# Side-chain replacements in a minibinder against an FAD-binding FR-type domain-containing protein

The target was an FAD-binding FR-type domain-containing protein from Actinomycetes.

Target sequence: MGNTRGAGRQQLPTRVRAVTVLTPHLREIELAGPGLPRLRPRPGAHLVLHVPDGDGVARRVYSIWRLRDAVLTIRVVLHCTGGPGCTWATTVQPGDRIVVEPPRSKITLDGSAAFHLFIGDETGAVPLPAMRAAVPPAVPTLGLFSADEEIPGLAPLLQVRSLLPALQGLELPAGRGTAYVAGSADLCRRVQRHLIEQRGWHRGSVLVQPQWAPGHPGFGAGP

Starting binder sequence: MSLVDFLNKLGIELSDNMKLFLDAFDEDIQEIMSPEEVEQLVKEHGEEGAKKIISDKIKDFMS

The predicted pose of the binder on its target:
Amino acid sequence: MGNTRGAGRQQLPTRVRAVTVLTPHLREIELAGPGLPRLRPRPGAHLVLHVPDGDGVARRVYSIWRLRDAVLTIRVVLHCTGGPGCTWATTVQPGDRIVVEPPRSKITLDGSAAFHLFIGDETGAVPLPAMRAAVPPAVPTLGLFSADEEIPGLAPLLQVRSLLPALQGLELPAGRGTAYVAGSADLCRRVQRHLIEQRGWHRGSVLVQPQWAPGHPGFGAGP
Amino acid sequence: MSLVDFLNKLGIELSDNMKLFLDAFDEDIQEIMSPEEVEQLVKEHGEEGAKKIISDKIKDFMS
């Protein structure tokens, strides 16, 4: 009880309630615990999990799929080659305990938008459909996703073979929209450039949440 | 100060993709790696060694 190092970082004990293999590379994990009912994550939020790592823990960031009826659901996209997060997500069982930290958001829904445009790859197909689910029914939503596997729960957002050509051909509702782009840093930059330079969008109307970055000479190779 | 700004002050070259990624998660990343820790890594491992350690740490955090 006397250890106060890290006192500025709240820790919430949880228990794994369910693990579902949605695709070979996508896991859905449900968590329950006494602190979860009080959370008010904004749509598209992520949180930190303390996954096992040898005799200790490693902190890992995962996107929230939903929080409903005191059950917190995350989806884990498996890009891994044996790290602690991938090991946890592929071996975890119902009943296992895990500590989480409260949710955070970097991009949030723009309540002033006339419509919402969601664009991403398989990693963006967790936070972005969660954001879409929170849009009032009367406000138009559109979405384009590229992924190698069929993504459960993506409808009515579209999964397409080639993202930028589909975006170039996409008819947009009237008014000023806000776009939410999540995926590789390269995807985010290309979509952002297209919207701003070719479709005339304000930079402030294009919100990006890179989920990973492909190789960079100064930072090594990407996934 | 953002982590991107700090790395630029140290003369560390960043791609546009990495700048965008680091800016998006600046708060989260600075909680696992402070500017002071980055500076120490450069001193101990040189620029290229520090970049590898930083990249691996960020990849692990986000994986």

All structures and binding outcomes described here were computed, not measured.

## Trial 1: S55W, F61W and S63A

With S55W, F61W and S63A, predicted binding was essentially unchanged from the starting design, which remained the running best. The binder could not be placed reliably on the target before or after these changes to helix 4 and its tail.

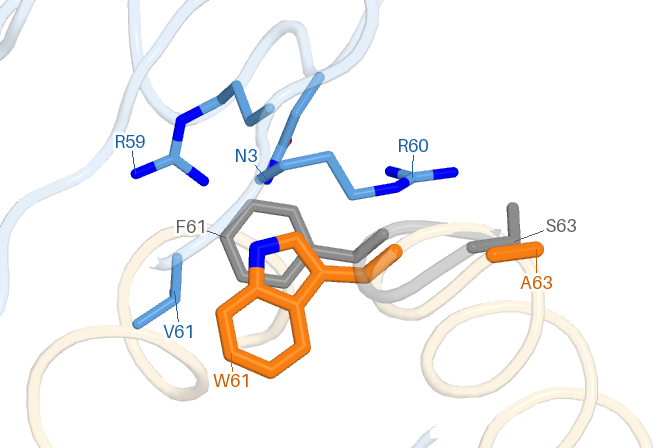
S63A and F61W (old side chains gray, new orange) near target Arg59, Arg60 and Val61 (blue), with the old binder overlaid on the new pose. In every panel, a dashed line is a polar contact in that particular model; only those that persist from model to model count as bonds in the text.

## Trial 2: F61W

F61W alone ranked about level with the running best and was not kept. A larger aromatic ring in helix 4 left the binding mode uncertain.

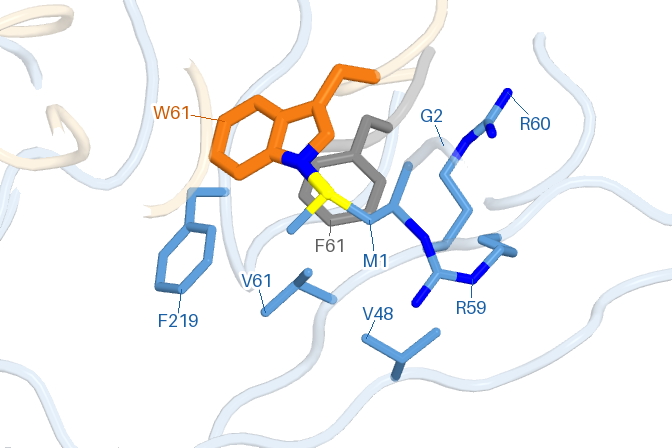
F61W near target Val48, Arg59, Arg60 and Val61.

## Trial 3: D16L, D26L and E31K

The D16L, D26L and E31K variant was a poorer predicted binder. Removing acids from helix 2 may have disfavored an arginine-rich target, but no dependable complex was available to support that inference.

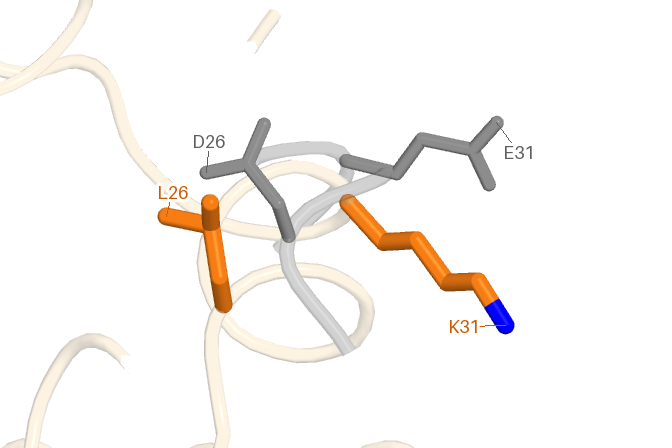
E31K and D26L, with the old binder overlaid on the new pose and no target residue near enough to draw.

## Trial 4: L14G, F25I and K51F

Together, L14G, F25I and K51F underperformed in silico. The replacements lay in a loop, helix 2 and helix 4, respectively, and with docking still unresolved, contacts could not explain the decline.

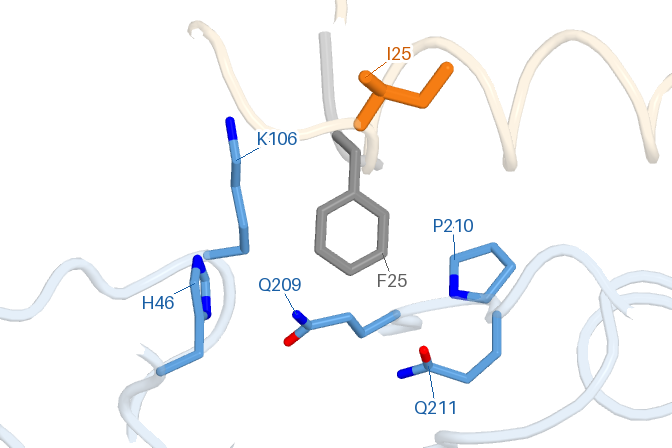
F25I near target His46, Lys106 and Pro210.

## Trial 5: S15M, F21K and M62V

Predicted affinity fell with S15M, F21K and M62V. The variant, which put a charge in place of a hydrophobic ring in helix 2, again lacked a credible placement, so the cause was unclear.

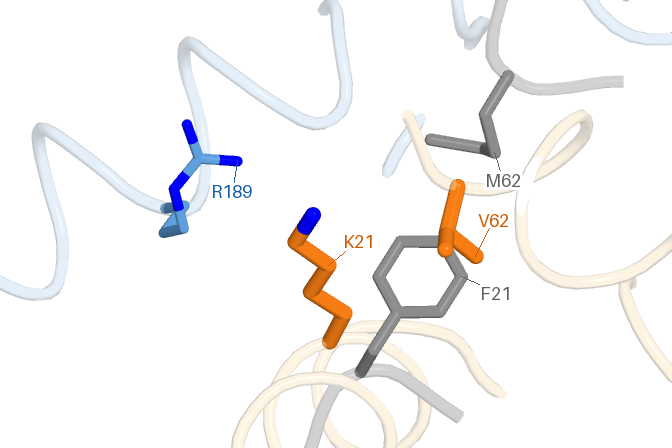
F21K and M62V with target Arg189, the old binder overlaid on the new pose.

## Trial 6: A24L

A24L ranked worse than the running best, still the starting design. Extra aliphatic bulk at this helix 2 position did not yield a defined interface.

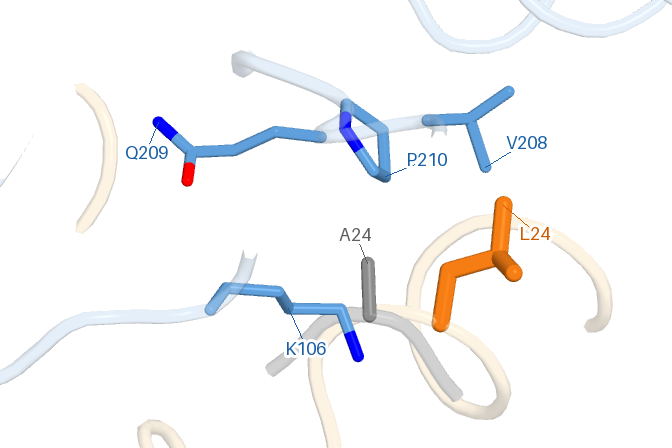
A24L near target Lys106, Val208, Gln209 and Pro210.

## Trial 7: F21L

F21L improved predicted binding and became the running best. The binder now adopted a well-defined pose, with its Leu21 in helix 2 resting against target Pro210, Gln211 and Trp212. Leucine probably fitted this patch better than the larger, rigid phenylalanine while remaining hydrophobic, unlike the lysine of trial 5.

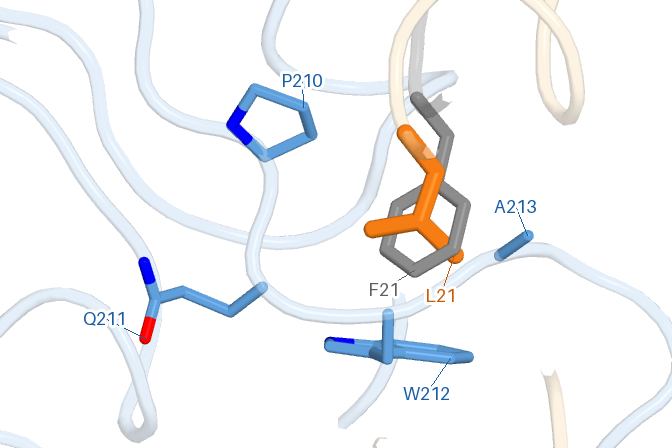
F21L near target Pro210, Gln211 and Trp212.

## Trial 8: N17V, L20F and A24M

Adding N17V, L20F and A24M sharply reduced predicted binding, and the pose became uncertain again. In the running best, binder Asn17 had hydrogen-bonded to target Arg189, binder Leu20 had lain against target Ala185, Arg189 and Pro210, and binder Ala24 had touched that same proline. Valine's side chain cannot hydrogen-bond, and phenylalanine may have crowded the site, but the effects were not separated.

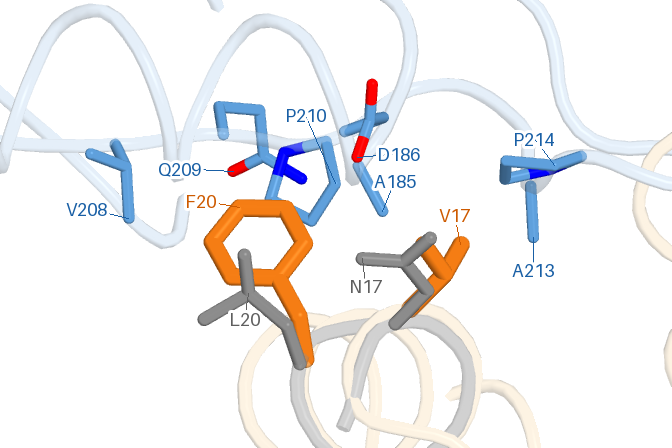
L20F and N17V near target Ala185, Asp186 and Pro210, with the variant overlaid on the earlier pose.

## Trial 9: E31Y and I32D

The pair E31Y and I32D ranked worse. Binder Asp32 gained a salt bridge to target Arg59, whereas binder Tyr31 exchanged the glutamate's bridges to target Arg9 and Arg104 for hydrogen bonds to the target backbone from Gly6 to Arg9. Binder Phe25 and Asp28 also lost contact with target His46. These losses may have outweighed the gains.

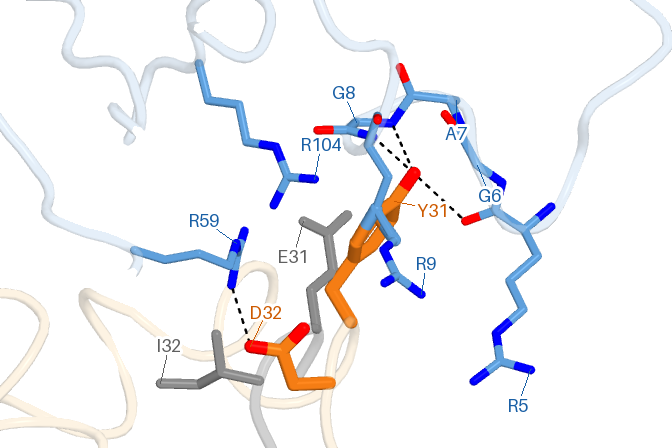
E31Y and I32D near target Gly6, Arg9, Arg59 and Arg104.

## Trial 10: I32E and M62V

Predicted affinity rose greatly with I32E and M62V, and both joined F21L in the running best. Binder Glu32 still lay against target Arg59, as isoleucine had, and added a salt bridge to it. In helix 4, binder Val62 kept the methionine's contact with target Val61 but not with Gln211. Nearby, the backbone of binder Asp28 gained a hydrogen bond to target Arg59.

Charge pairing was a plausible contributor, although neither replacement was tested alone. Aspartate had formed the same bridge in trial 9, so that contact did not guarantee a gain.

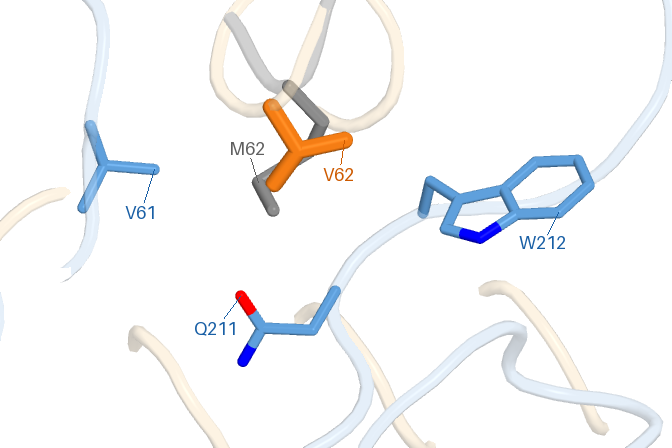
M62V near target Val61, Gln211 and Trp212.

## Trial 11: D16N, E31L and K59L

D16N, E31L and K59L gave a much poorer predicted binder. Neutralizing binder Asp16 and Glu31 removed their salt bridges to target Arg189 and Arg104, respectively. Binder Leu59 touched target Ala213 and Gly215 but lacked the lysine's hydrogen bonds to the backbone of target His216 and Gly218. Packing apparently could not make up for the lost polar interactions.

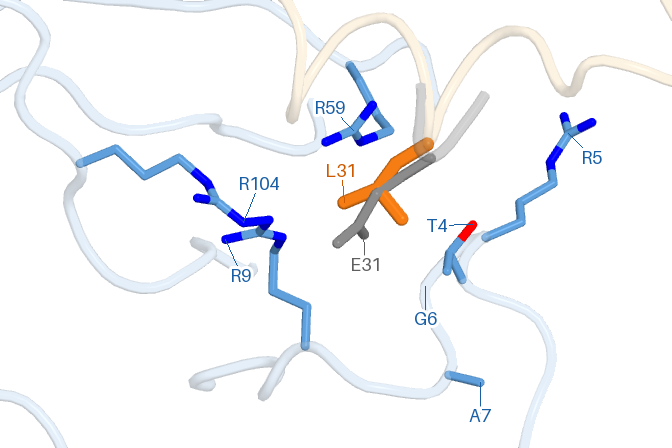
E31L near target Arg5, Arg9, Arg59 and Arg104.

## Trial 12: D28E, K59F and S63Y

The combination of D28E, K59F and S63Y underperformed the running best in silico. Binder Glu28 kept the aspartate's salt bridge to target Arg104 but lost its bridge to Arg59 and its contact with Val48. Binder Phe59 traded hydrogen bonds for packing around target His216, while binder Tyr63 reached target His79 and Trp212, replacing a serine that had only grazed the target. The added aromatic contacts brought no net benefit.

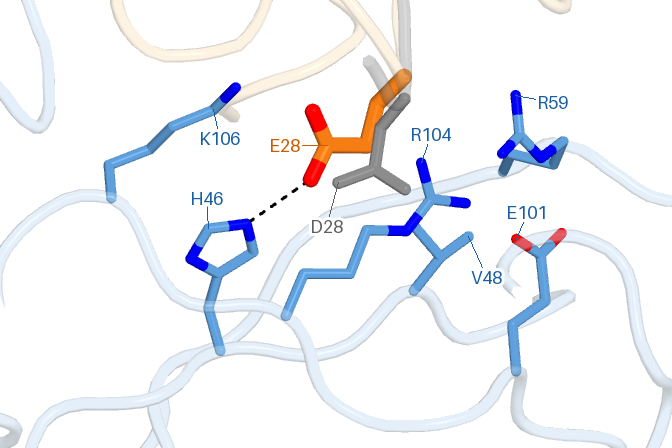
D28E near target His46, Val48, Arg59 and Arg104.

## Trial 13: A24N and D28E

Predicted binding was reduced by A24N with D28E. Binder Asn24 added a hydrogen bond to the backbone of target Pro210, but binder Glu28 again gave up the contact with target Val48 and the bridge to Arg59. The recurrence suggested that the shorter aspartate suited this site better, though D28E was never isolated.

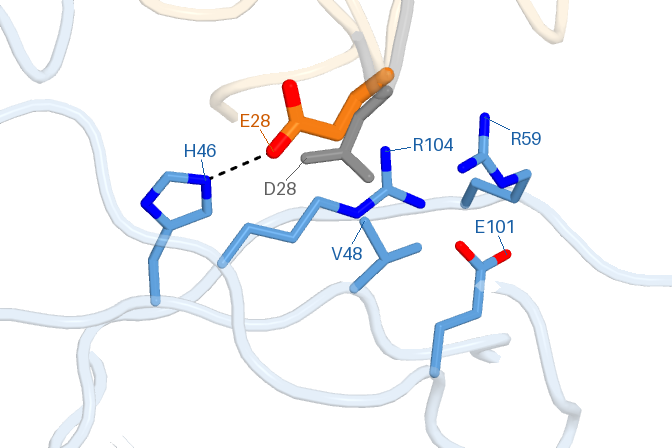
D28E near target His46, Val48, Arg59, Glu101 and Arg104.

## Trial 14: A24F, E31D and E37D

The A24F, E31D and E37D variant was a better predicted binder and became the running best. Where alanine had met only target Pro210, binder Phe24 also covered target Lys106, Val208 and Gln209. Binder Asp31 kept the bridge to target Arg104 and added another to Arg9, despite lying near the like-charged target Glu101. In helix 3, binder Asp37 paired with target Arg5, whereas glutamate had made no lasting contact. Broader packing, added charge pairing or both could have produced the gain.

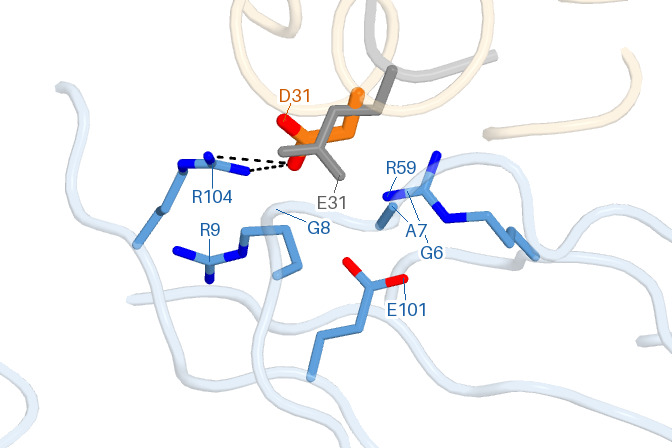
E31D near target Arg9, Arg59, Glu101 and Arg104.

## Trial 15: L20R

L20R left predicted affinity about the same and was not carried forward. Binder Arg20 lost the leucine's contacts with target Ala185 and Pro210 and brought a positive charge close to target Arg189. New contacts from binder Asn17 and Leu21 to target Ala213 and Gln211, respectively, may have compensated.

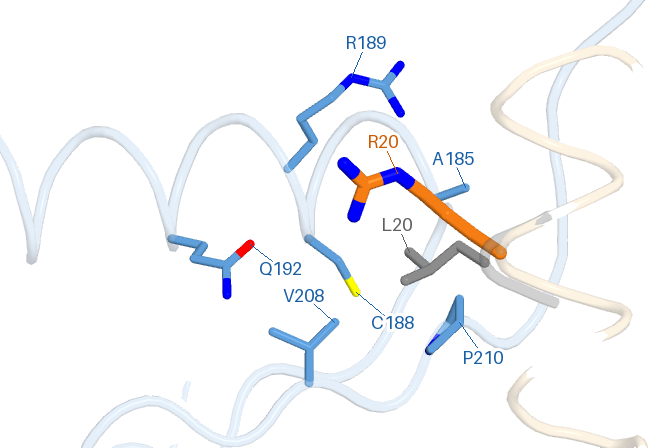
L20R near target Ala185, Arg189 and Pro210.

## Trial 16: E27R, D31E and F61Y

With E27R, D31E and F61Y, the design ranked far worse. Binder Arg27 replaced a salt bridge to target Arg104 with a like-charge approach, a likely penalty. Binder Tyr61 kept the backbone hydrogen bond to target Val61 but lost contact with target Val48, and binder Asp28 lost its hydrogen bond to target His46. Binder Glu31 retained the aspartate's bridges and added another to target Arg59, making it a less likely cause.

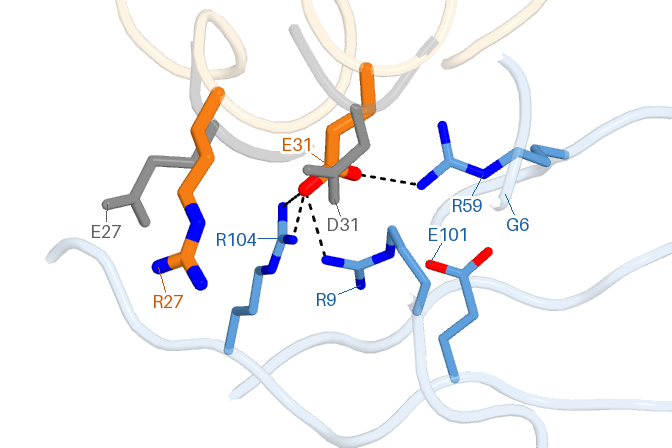
D31E and E27R near target Arg9, Arg59, Glu101 and Arg104.

## The final design and what the predictions favor

The best design came from trial 14 and carried F21L, A24F, E31D, I32E, E37D and M62V. It ranked far better than the start and had a confidently modelled interface.

Final binder sequence: MSLVDFLNKLGIELSDNMKLLLDFFDEDIQDEMSPEDVEQLVKEHGEEGAKKIISDKIKDFVS

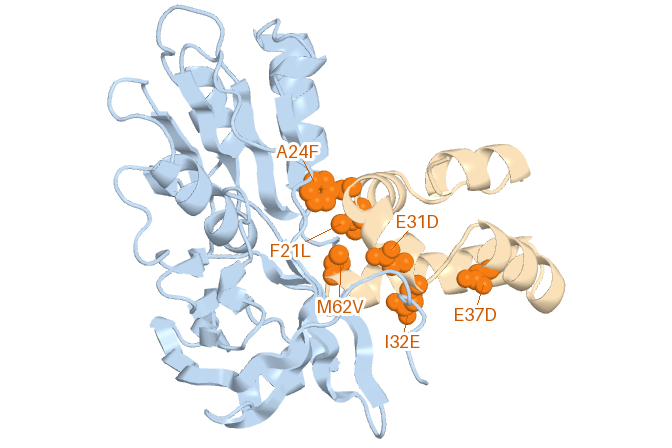
The final complex, with the target pale blue, the binder pale orange and side chains differing from the start as orange spheres.

The predictions favored acidic side chains facing the target's arginines, mostly from helix 2. Binder Asp16 paired with target Arg189, binder Glu27, Asp28 and Asp31 with target Arg104, and binder Glu32 with target Arg59. Binder Asp31 and Asp37 reached target Arg9 and Arg5, respectively, while the amide of binder Asn17 suited target Asp186 and Arg189.

Hydrophobic residues completed the modelled interface. Binder Leu20, Leu21 and Phe24 gathered around target Pro210; Leu21 was the only replacement shown to help on its own, while position 20 tolerated arginine. Binder Phe25, Phe61 and Val62 met target Val61, with binder Phe61 also bonding to it backbone to backbone.

The predictions disfavored variants that removed or reversed the charge at binder positions 16, 27 or 31, lengthened binder Asp28, made binder Lys59 hydrophobic, or changed binder Asn17 to valine or Phe61 to tyrosine. Each of these cautions rests on combined replacements and is therefore tentative for any single position.